The target is a bacterial D-aminoacyl-tRNA deacylase, an enzyme that removes D-amino acids from mischarged tRNA. The site is a helical patch on its surface, against which a 65-residue minibinder lays three strands.

Target sequence: MRAVLQRVTRATCTVEGTITGQTGPGLLILLGVAPTDTPEVACALAGKTAKLRIFNDEAGKMNRSVLDIGGGVLSISQFTLYADTRSGNRPSFIAAAPPDRARELYGAFNEALRAQGLEVSEGVFGAHMVLDLTNDGPVTITLDVP

Starting binder: SEFFEQYPDFDKDAFEKAKEELLSEGYIVKPLVFKSDDNVYILLLARDKDSPVFDKAKLFKIKLN

The two are predicted to dock like this:
């Protein structure tokens, strides 16, 4: 399971002109699901995400987690994180989970984040989503739990 | 309980068995309900009593017609 974590001051997801989810200071998360991923992998990645120290303390050092700052999460399903671009300019996505499996584990990941005490907003799985965000930094972290 | 009465076709015995097995092994369990598309799920999280980290999970699906 892969995540791209973007530190934000705000993020908003819009589908067909309607806001589906938003957050203030915290994380925008893009989540990709592999075919072999399990609920335990989703739980492990959620735990890592919640505790990762990528927010600044009072001295300006990255010693705070999203939990420590009371930050929010906007979680977005993004199968294209499993793009294979090593062969020509047409990406392959064969390493991504089928839609039904990806939907289940995306839900499990979001629920595991909530179990950490995070407020989690969602996109719409499989929709054309417009994301609007303000980078905080930027700070961008890629996580991969095999 | 009243939750399982709401979903009478759910295999609650399989869920309760999985939960009791984890409890008998000394785990702390946290069942979480969520909805996705036309389905209801139970995410059964478990942790060692001496750990703050949930490192076990099972997912149960309740298909709505």
């Amino acid at each position: 399971m892969r995540a791209v974590l973007q530190r934000v001051t705000r993020a908003t997801c819009t589908v067909e002109g309607t806001i589906t989810g938003q957050t203030g200071p915290g994380l925008l998360i893009l989540l990709g699901v592999a075919p072999t991923d399990t609920p335990e992998v989703a739980c492990a990645l959620a735990g890592k995400t919640a505790k990762l120290r990528i927010f600044n303390d009072e001295a300006g050092k990255m010693n705070r987690s999203v939990l420590d700052i009371g930050g929010g999460v906007l979680s977005i399903s993004q199968f294209t994180l499993y793009a294979d671009t090593r062969s020509g300019n047409r990406p392959s996505f064969i390493a991504a989970a089928p839609p039904d499996r990806a939907r289940e584990l995306y839900g499990a990941f979001n629920e595991a984040l909530r179990a950490q005490g995070l407020e989690v907003s969602e996109g719409v799985f499989g929709a054309h989503m417009v994301l609007d965000l303000t980078n905080d930094g930027p700070v961008t972290i890629t996580l991969d739990v095999p | 309980s009243e939750f399982f009465e709401q979903y009478p076709d759910f295999d609650k015995d399989a869920f309760e068995k999985a939960k009791e097995e984890l409890l008998s092994e000394g785990y702390i369990v946290k069942p979480l309900v969520f909805k996705s598309d036309d389905n209801v799920y139970i995410l059964l999280l478990a942790r060692d009593k001496d750990s703050p980290v949930f490192d076990k999970a099972k997912l149960f699906k309740i298909k709505l017609n």

At the outset, the binder's Phe34 and Leu43 sit against the target's Ala108 and Glu111, while its Leu45, Ala57 and Leu59 cover the target's Pro39, Glu40 and Cys43. All structures here are computer models, and every effect on binding is predicted from them, not measured. Each round edits the working design, the best binder so far.

## Round 1: Position 34

Changing phenylalanine 34 to threonine brings a steep decline in predicted affinity. The ring, on the first strand, lies over the target's Gly107, Ala108 and Glu111, whereas the variant cannot be placed reliably. Glycine and alanine leave a helix surface exposed, and a short, polar threonine probably cannot cover it. Phe34 stays.

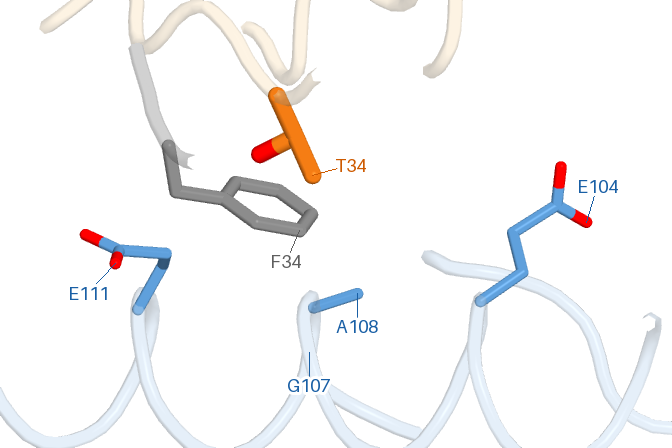
Phenylalanine 34 to threonine by target Glu104, Gly107, Ala108 and Glu111, with the old side chain gray, the new one orange and target residues blue. These views use one predicted model apiece and draw its polar contacts as dashes; the description keeps to bonds found in a majority of the models.

## Round 2: Positions 37, 38 and 52

With aspartate 37 to glycine, aspartate 38 to lysine and proline 52 to aspartate, all in loops, predicted binding improves. Position 37 nearly lets go of the target's Arg103, and 38 remains uninvolved. Asp52 forms a salt bridge with the target's Lys51, where proline offered no steady contact. The binder's Val53 and Phe54 also settle onto target Lys51 and Ala115, though its Lys61 loses a salt bridge to target Glu104. Engaging this loop plausibly helps, but the edits are not separated. All three carry forward.

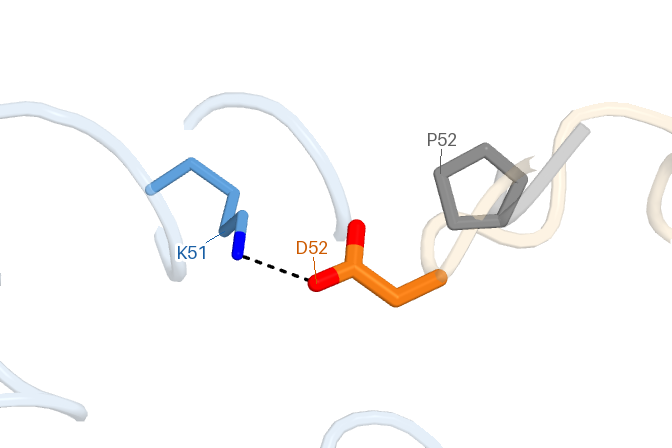
Proline 52 to aspartate beside target Lys51.

## Round 3: Positions 45, 56 and 57

Leucine 45 to isoleucine, lysine 56 to arginine and alanine 57 to serine greatly weaken modelled binding. Ile45, on the second strand, only grazes the target's Cys43, which leucine covered. On the third strand, position 56 remains marginal, and Ser57 hydrogen-bonds to the target backbone at Pro39 and Glu40 but gives up Cys43. The binder's Val53 and Phe54 also disengage. The new hydrogen bonds apparently cannot repay the lost packing, and the set is dropped.

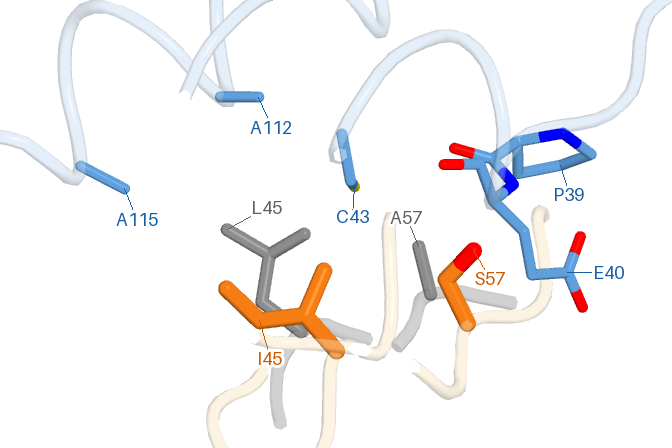
Alanine 57 to serine and leucine 45 to isoleucine near target Pro39, Glu40, Cys43 and Ala112.

## Round 4: Positions 54, 56 and 59

Phenylalanine 54 to valine, lysine 56 to arginine and leucine 59 to valine make expected binding much weaker. Phe54 was resting on the target's Ala115, and Leu59 on its Pro39 and Glu104. Shortening both may remove too much nonpolar surface, but no trustworthy pose emerges to show it. None is kept.

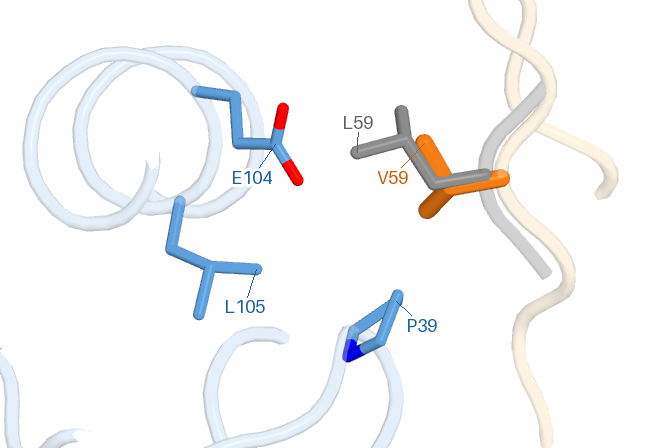
Leucine 59 to valine, laid onto the earlier pose, with target Pro39, Glu104 and Leu105.

## Round 5: Positions 36, 43 and 57

For serine 36 to aspartate, leucine 43 to tryptophan and alanine 57 to histidine, predicted affinity falls far below the working design's. Ser36 only brushed the target's Arg103, but Leu43 and Ala57 were packed directly against its helices. Two large rings could crowd that fit, although the pose is too uncertain to confirm it. The edits are discarded.

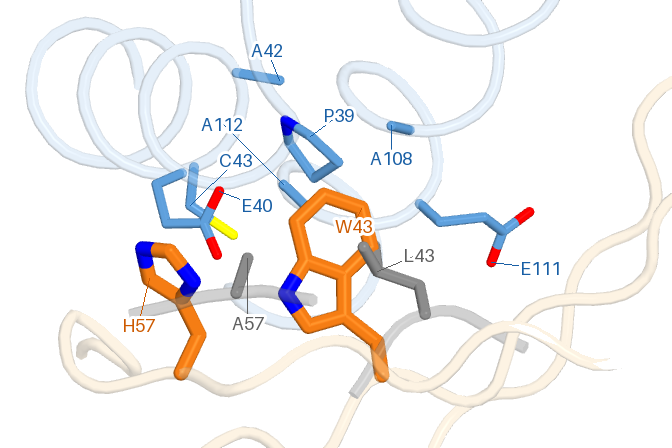
Leucine 43 to tryptophan and alanine 57 to histidine near target Pro39, Cys43, Ala108 and Glu111.

## Round 6: Positions 43, 54 and 55

Given leucine 43 to methionine, phenylalanine 54 to methionine and aspartate 55 to leucine, computed binding deteriorates sharply. No dependable pose results. Flexible methionines may be poor substitutes for Leu43 on the target's Ala108 and Phe54 on its Ala115. Asp55 had little contact but could matter too. The working design stands.

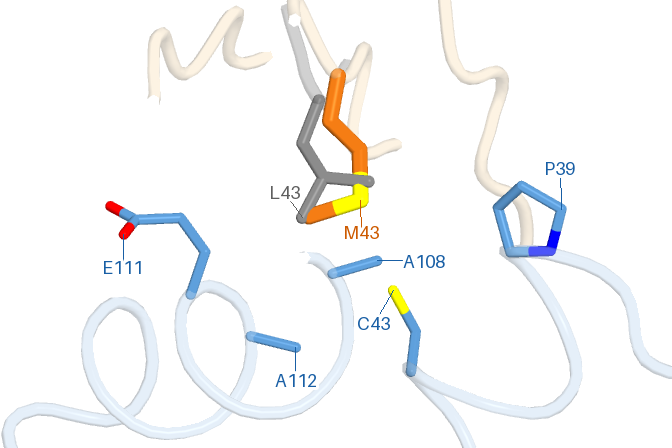
Leucine 43 to methionine near target Ala108, Glu111 and Ala112.

## Round 7: Positions 37, 57 and 59

Glycine 37 to asparagine, alanine 57 to glutamine and leucine 59 to valine leave predicted binding about as it is. The binder shifts: Asn37 hydrogen-bonds to the target's Arg101, Gln57 to the backbone of its Glu40, and Val59 moves onto that glutamate. Binder Lys30 reaches target Ala115, while binder Phe34, Tyr41 and Leu43 each lose a contact. This looks like an even trade between poses, and it is not adopted.

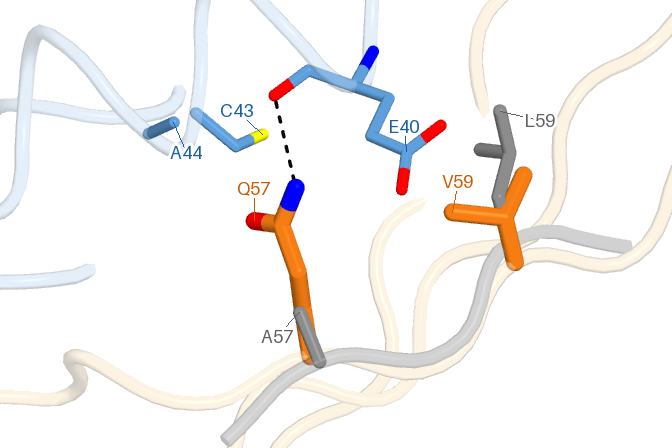
Alanine 57 to glutamine and leucine 59 to valine, with the old binder laid onto the new pose, by target Glu40, Cys43 and Ala44.

## Round 8: Position 20

Glutamate 20 to lysine makes no real difference to modelled binding. Neither side chain engages the target from the binder's second helix, which probably explains why reversing the charge matters so little. Glu20 stays.

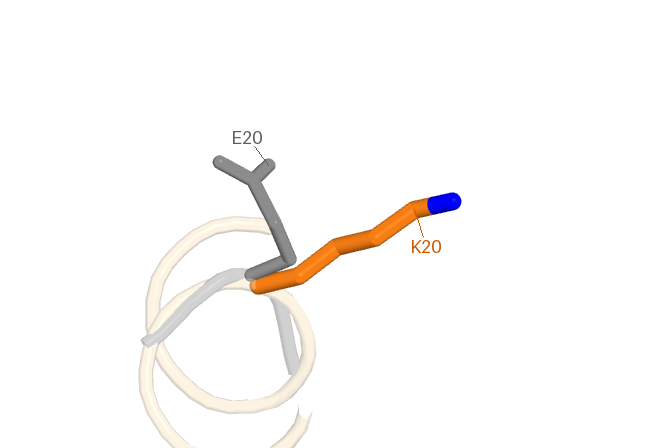
Glutamate 20 to lysine, with no target residue close enough to draw.

## Round 9: Positions 34, 53 and 59

Phenylalanine 34 to leucine, valine 53 to aspartate and leucine 59 to isoleucine bring a large drop in predicted affinity. The variant has no convincing pose. It removes the ring over the target's Gly107, puts a charge where valine met its Gly47 and Lys51, and reshapes the contact with its Pro39. Any of these could be responsible, and all are rejected.

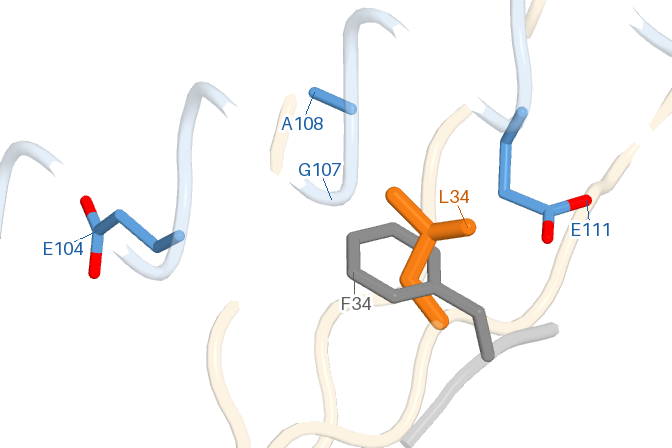
Phenylalanine 34 to leucine, laid onto the earlier pose, with target Gly107, Ala108 and Glu111.

## Round 10: Position 39

With asparagine 39 to tyrosine, expected binding holds steady. This second-strand position has no lasting target contact either way. The salt bridge from binder Lys61 to target Glu104 returns without a clear benefit, so Asn39 stays.

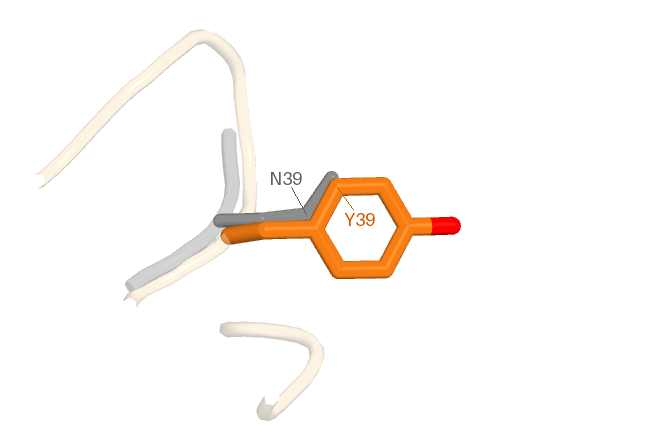
Asparagine 39 to tyrosine, with no target residue within drawing range.

## Round 11: Position 62

Isoleucine 62 to glutamine strengthens predicted binding. Neither residue holds the target, but neighboring Lys61 regains its salt bridge to target Glu104. That bridge appeared without a gain in the previous round, so the contacts do not fully explain this one. Gln62 is kept.

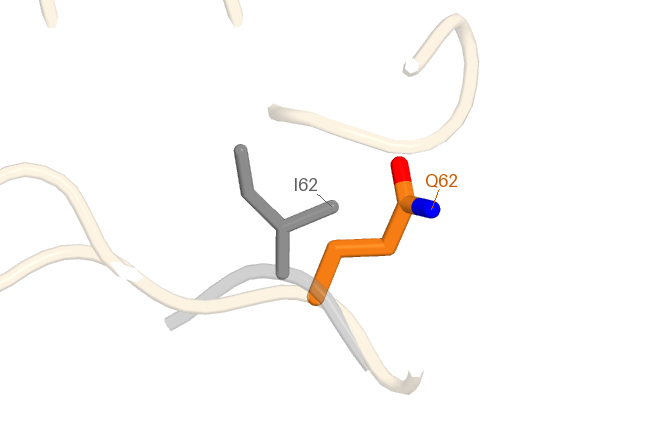
Isoleucine 62 to glutamine, with no target residue near enough to show.

## Round 12: Positions 9, 22 and 48

Aspartate 9 to glycine, leucine 22 to phenylalanine and aspartate 48 to proline make computed binding stronger. These positions, two in loops and one in the second helix, make no steady target contact before or after. Elsewhere, binder Lys56 forms a salt bridge with target Glu40, binder Leu43 packs against target Glu111, and binder Ala57 moves from target Glu40 to Cys43. The effect is presumably indirect, perhaps through the fold or reduced negative charge. All three carry forward.

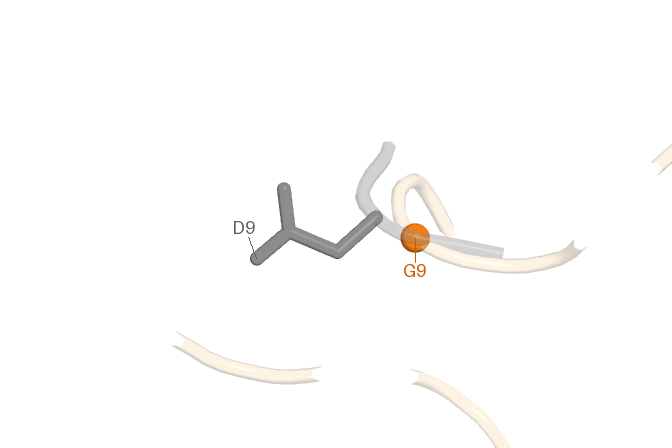
Aspartate 9 to glycine, with no target residue close enough to draw.

## Round 13: Position 32

Leucine 32 to valine raises predicted affinity. The shorter side chain still meets the target's Glu111, while binder Lys30 now reaches target Ala115 and binder Leu45 reaches target Ala112. Valine favors strands, and its smaller size may let the sheet sit closer. Val32 joins the working design.

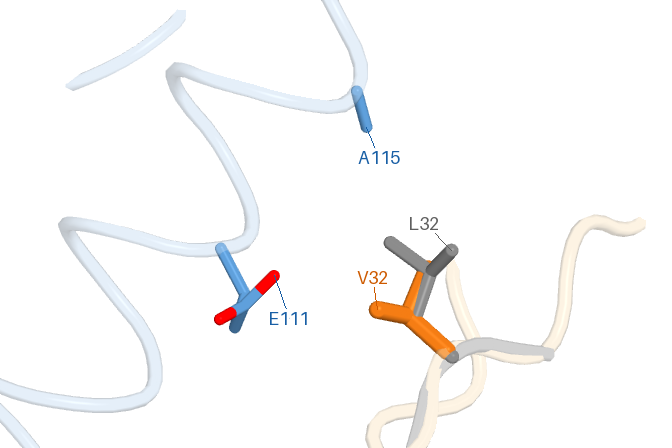
Leucine 32 to valine beside target Glu111 and Ala115.

## Round 14: Position 54

After phenylalanine 54 to leucine, modelled binding deteriorates badly. Leucine still touches the target's Ala115, but the backbone hydrogen bonds from binder positions 52 and 54 to target Gln116 vanish, as does the packing of binder Val53 on target Lys51. The ring seems to seat the whole loop, and Phe54 stays.

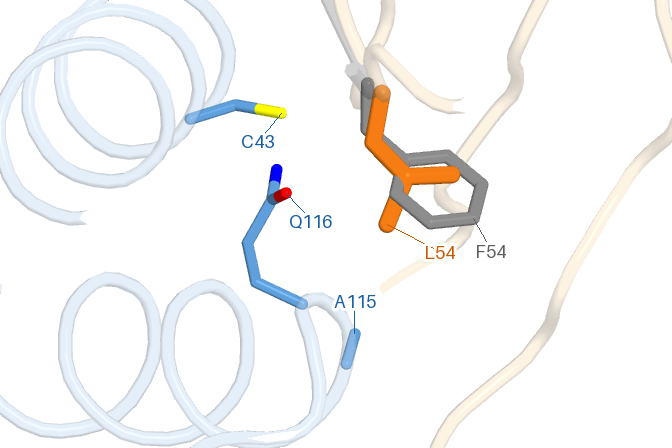
Phenylalanine 54 to leucine near target Cys43, Ala115 and Gln116.

## Round 15: Positions 37, 45 and 59

Glycine 37 to glutamate, leucine 45 to histidine and leucine 59 to phenylalanine markedly weaken predicted binding. Glu37 finds no partner, and Phe59 keeps leucine's contacts. His45 retains the target's Cys43 but swaps its Ala112 for Ala115, while binder Leu43, Phe54 and Lys56 each lose an interaction. A polar ring may fit this nonpolar patch poorly, though it is not tested alone. The set is dropped.

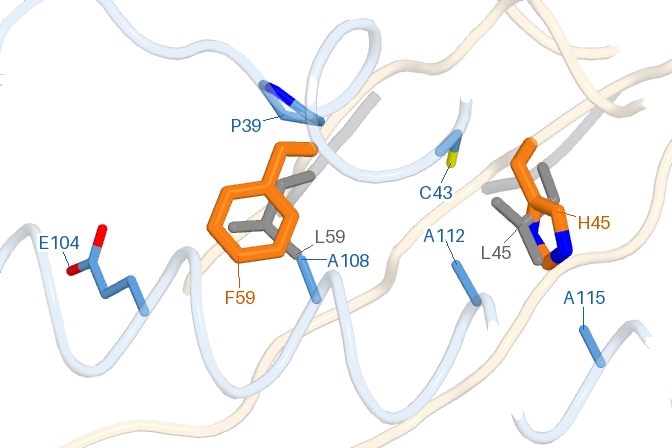
Leucine 45 to histidine and leucine 59 to phenylalanine near target Pro39, Cys43, Glu104 and Ala115.

## Round 16: Positions 30, 52 and 56

Lysine 30 to phenylalanine, aspartate 52 to glutamate and lysine 56 to alanine make expected binding weaker. Phe30 still meets the target's Ala115, and Glu52 preserves the links to its Lys51 and Gln116. Ala56 cannot pair with target Glu40, and binder Lys61 also loses target Glu104. The missing salt bridges are the likeliest cost. Nothing is kept.

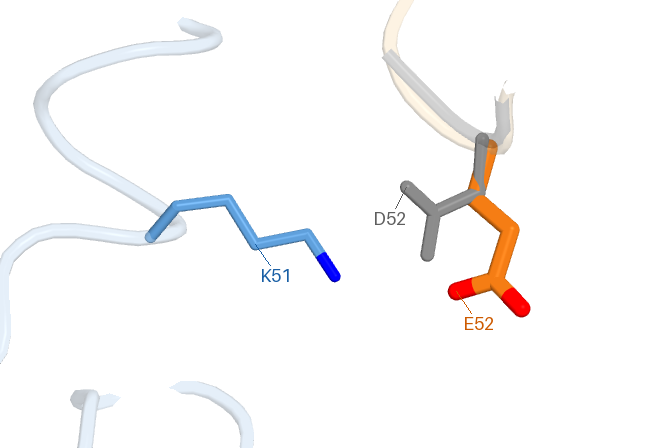
Aspartate 52 to glutamate beside target Lys51.

## Round 17: Positions 30, 36 and 45

Lysine 30 to tryptophan, serine 36 to glutamine and leucine 45 to valine lower predicted affinity considerably. Gln36 gains packing on the target's Arg103, Tyr106 and Gly107, plus a hydrogen bond to its Glu122. However, Trp30 leaves target Ala115, Val45 loses target Ala112, and the salt bridges from binder Lys56 and Lys61 break. Gains at the edge apparently cannot offset those losses, and the edits are rejected.

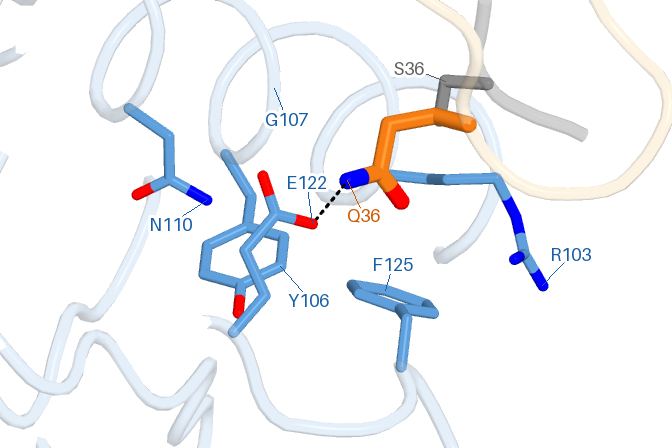
Serine 36 to glutamine near target Arg103, Tyr106, Gly107 and Glu122.

## Round 18: Position 56

With lysine 56 to arginine, computed binding is essentially unchanged. Arginine keeps the salt bridge to target Glu40, and binder Ala57 adds packing and a backbone hydrogen bond there, to no clear advantage. Either positive side chain seems to serve, suggesting that the other edits drove the losses in rounds 3 and 4. Lys56 stays.

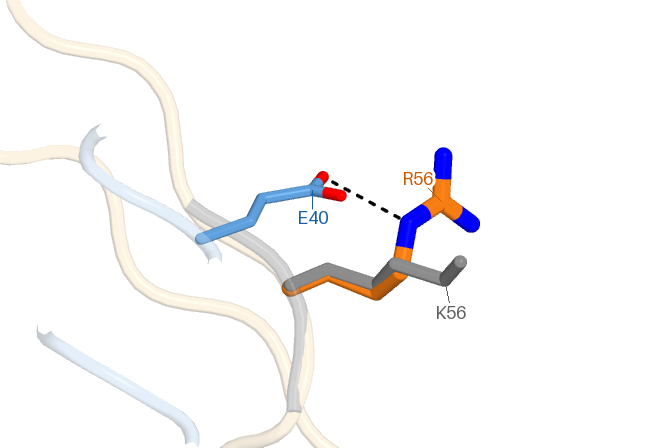
Lysine 56 to arginine beside target Glu40.

## What the target wants

The best design comes from round 13 and includes the edits of rounds 2, 11 and 12. It is predicted to bind far better than the start, with a confidently modelled interface.

Final binder: SEFFEQYPGFDKDAFEKAKEEFLSEGYIVKPVVFKSGKNVYILLLARPKDSDVFDKAKLFKQKLN

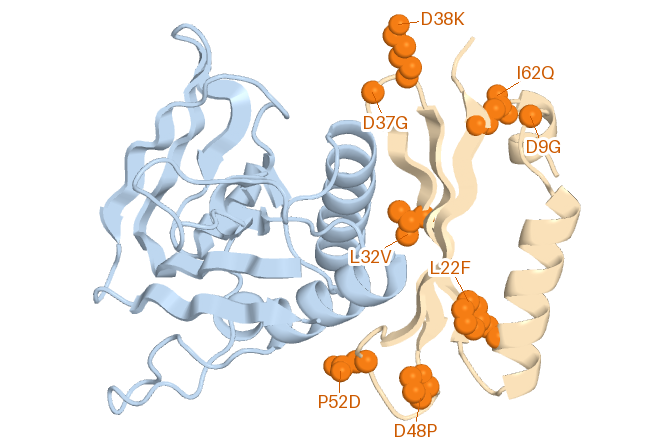
The final complex, with the target pale blue, the binder pale orange and side chains that differ from the start as orange spheres.

The predictions favor a nonpolar sheet over the target's small helical residues. The binder's Phe34 covers target Gly107 and Ala108, and its Phe54 rests on target Ala115, apparently holding the loop against target Gln116. Single edits at either phenylalanine are very costly. Between them, the models favor a compact valine at 32 and retain leucines at 43 and 45, facing target Ala108, Cys43 and Ala112. Binder Val53 covers target Gly47, and binder Ala57 and Leu59 cover target Pro39, though these last two can change if the pose shifts.

Around the rim, the predictions favor complementary charges: lysine or arginine at binder 56 for target Glu40, lysine at 61 for target Glu104, and an acidic residue at 52 for target Lys51. Binder Tyr41 adds a hydrogen bond to target Glu104, and binder Lys30 packs on target Ala115. The changes to avoid are shrinking either phenylalanine and, on the weaker evidence of combined edits, replacing the central leucines, giving up the rim's salt bridges or trading core packing for new hydrogen bonds.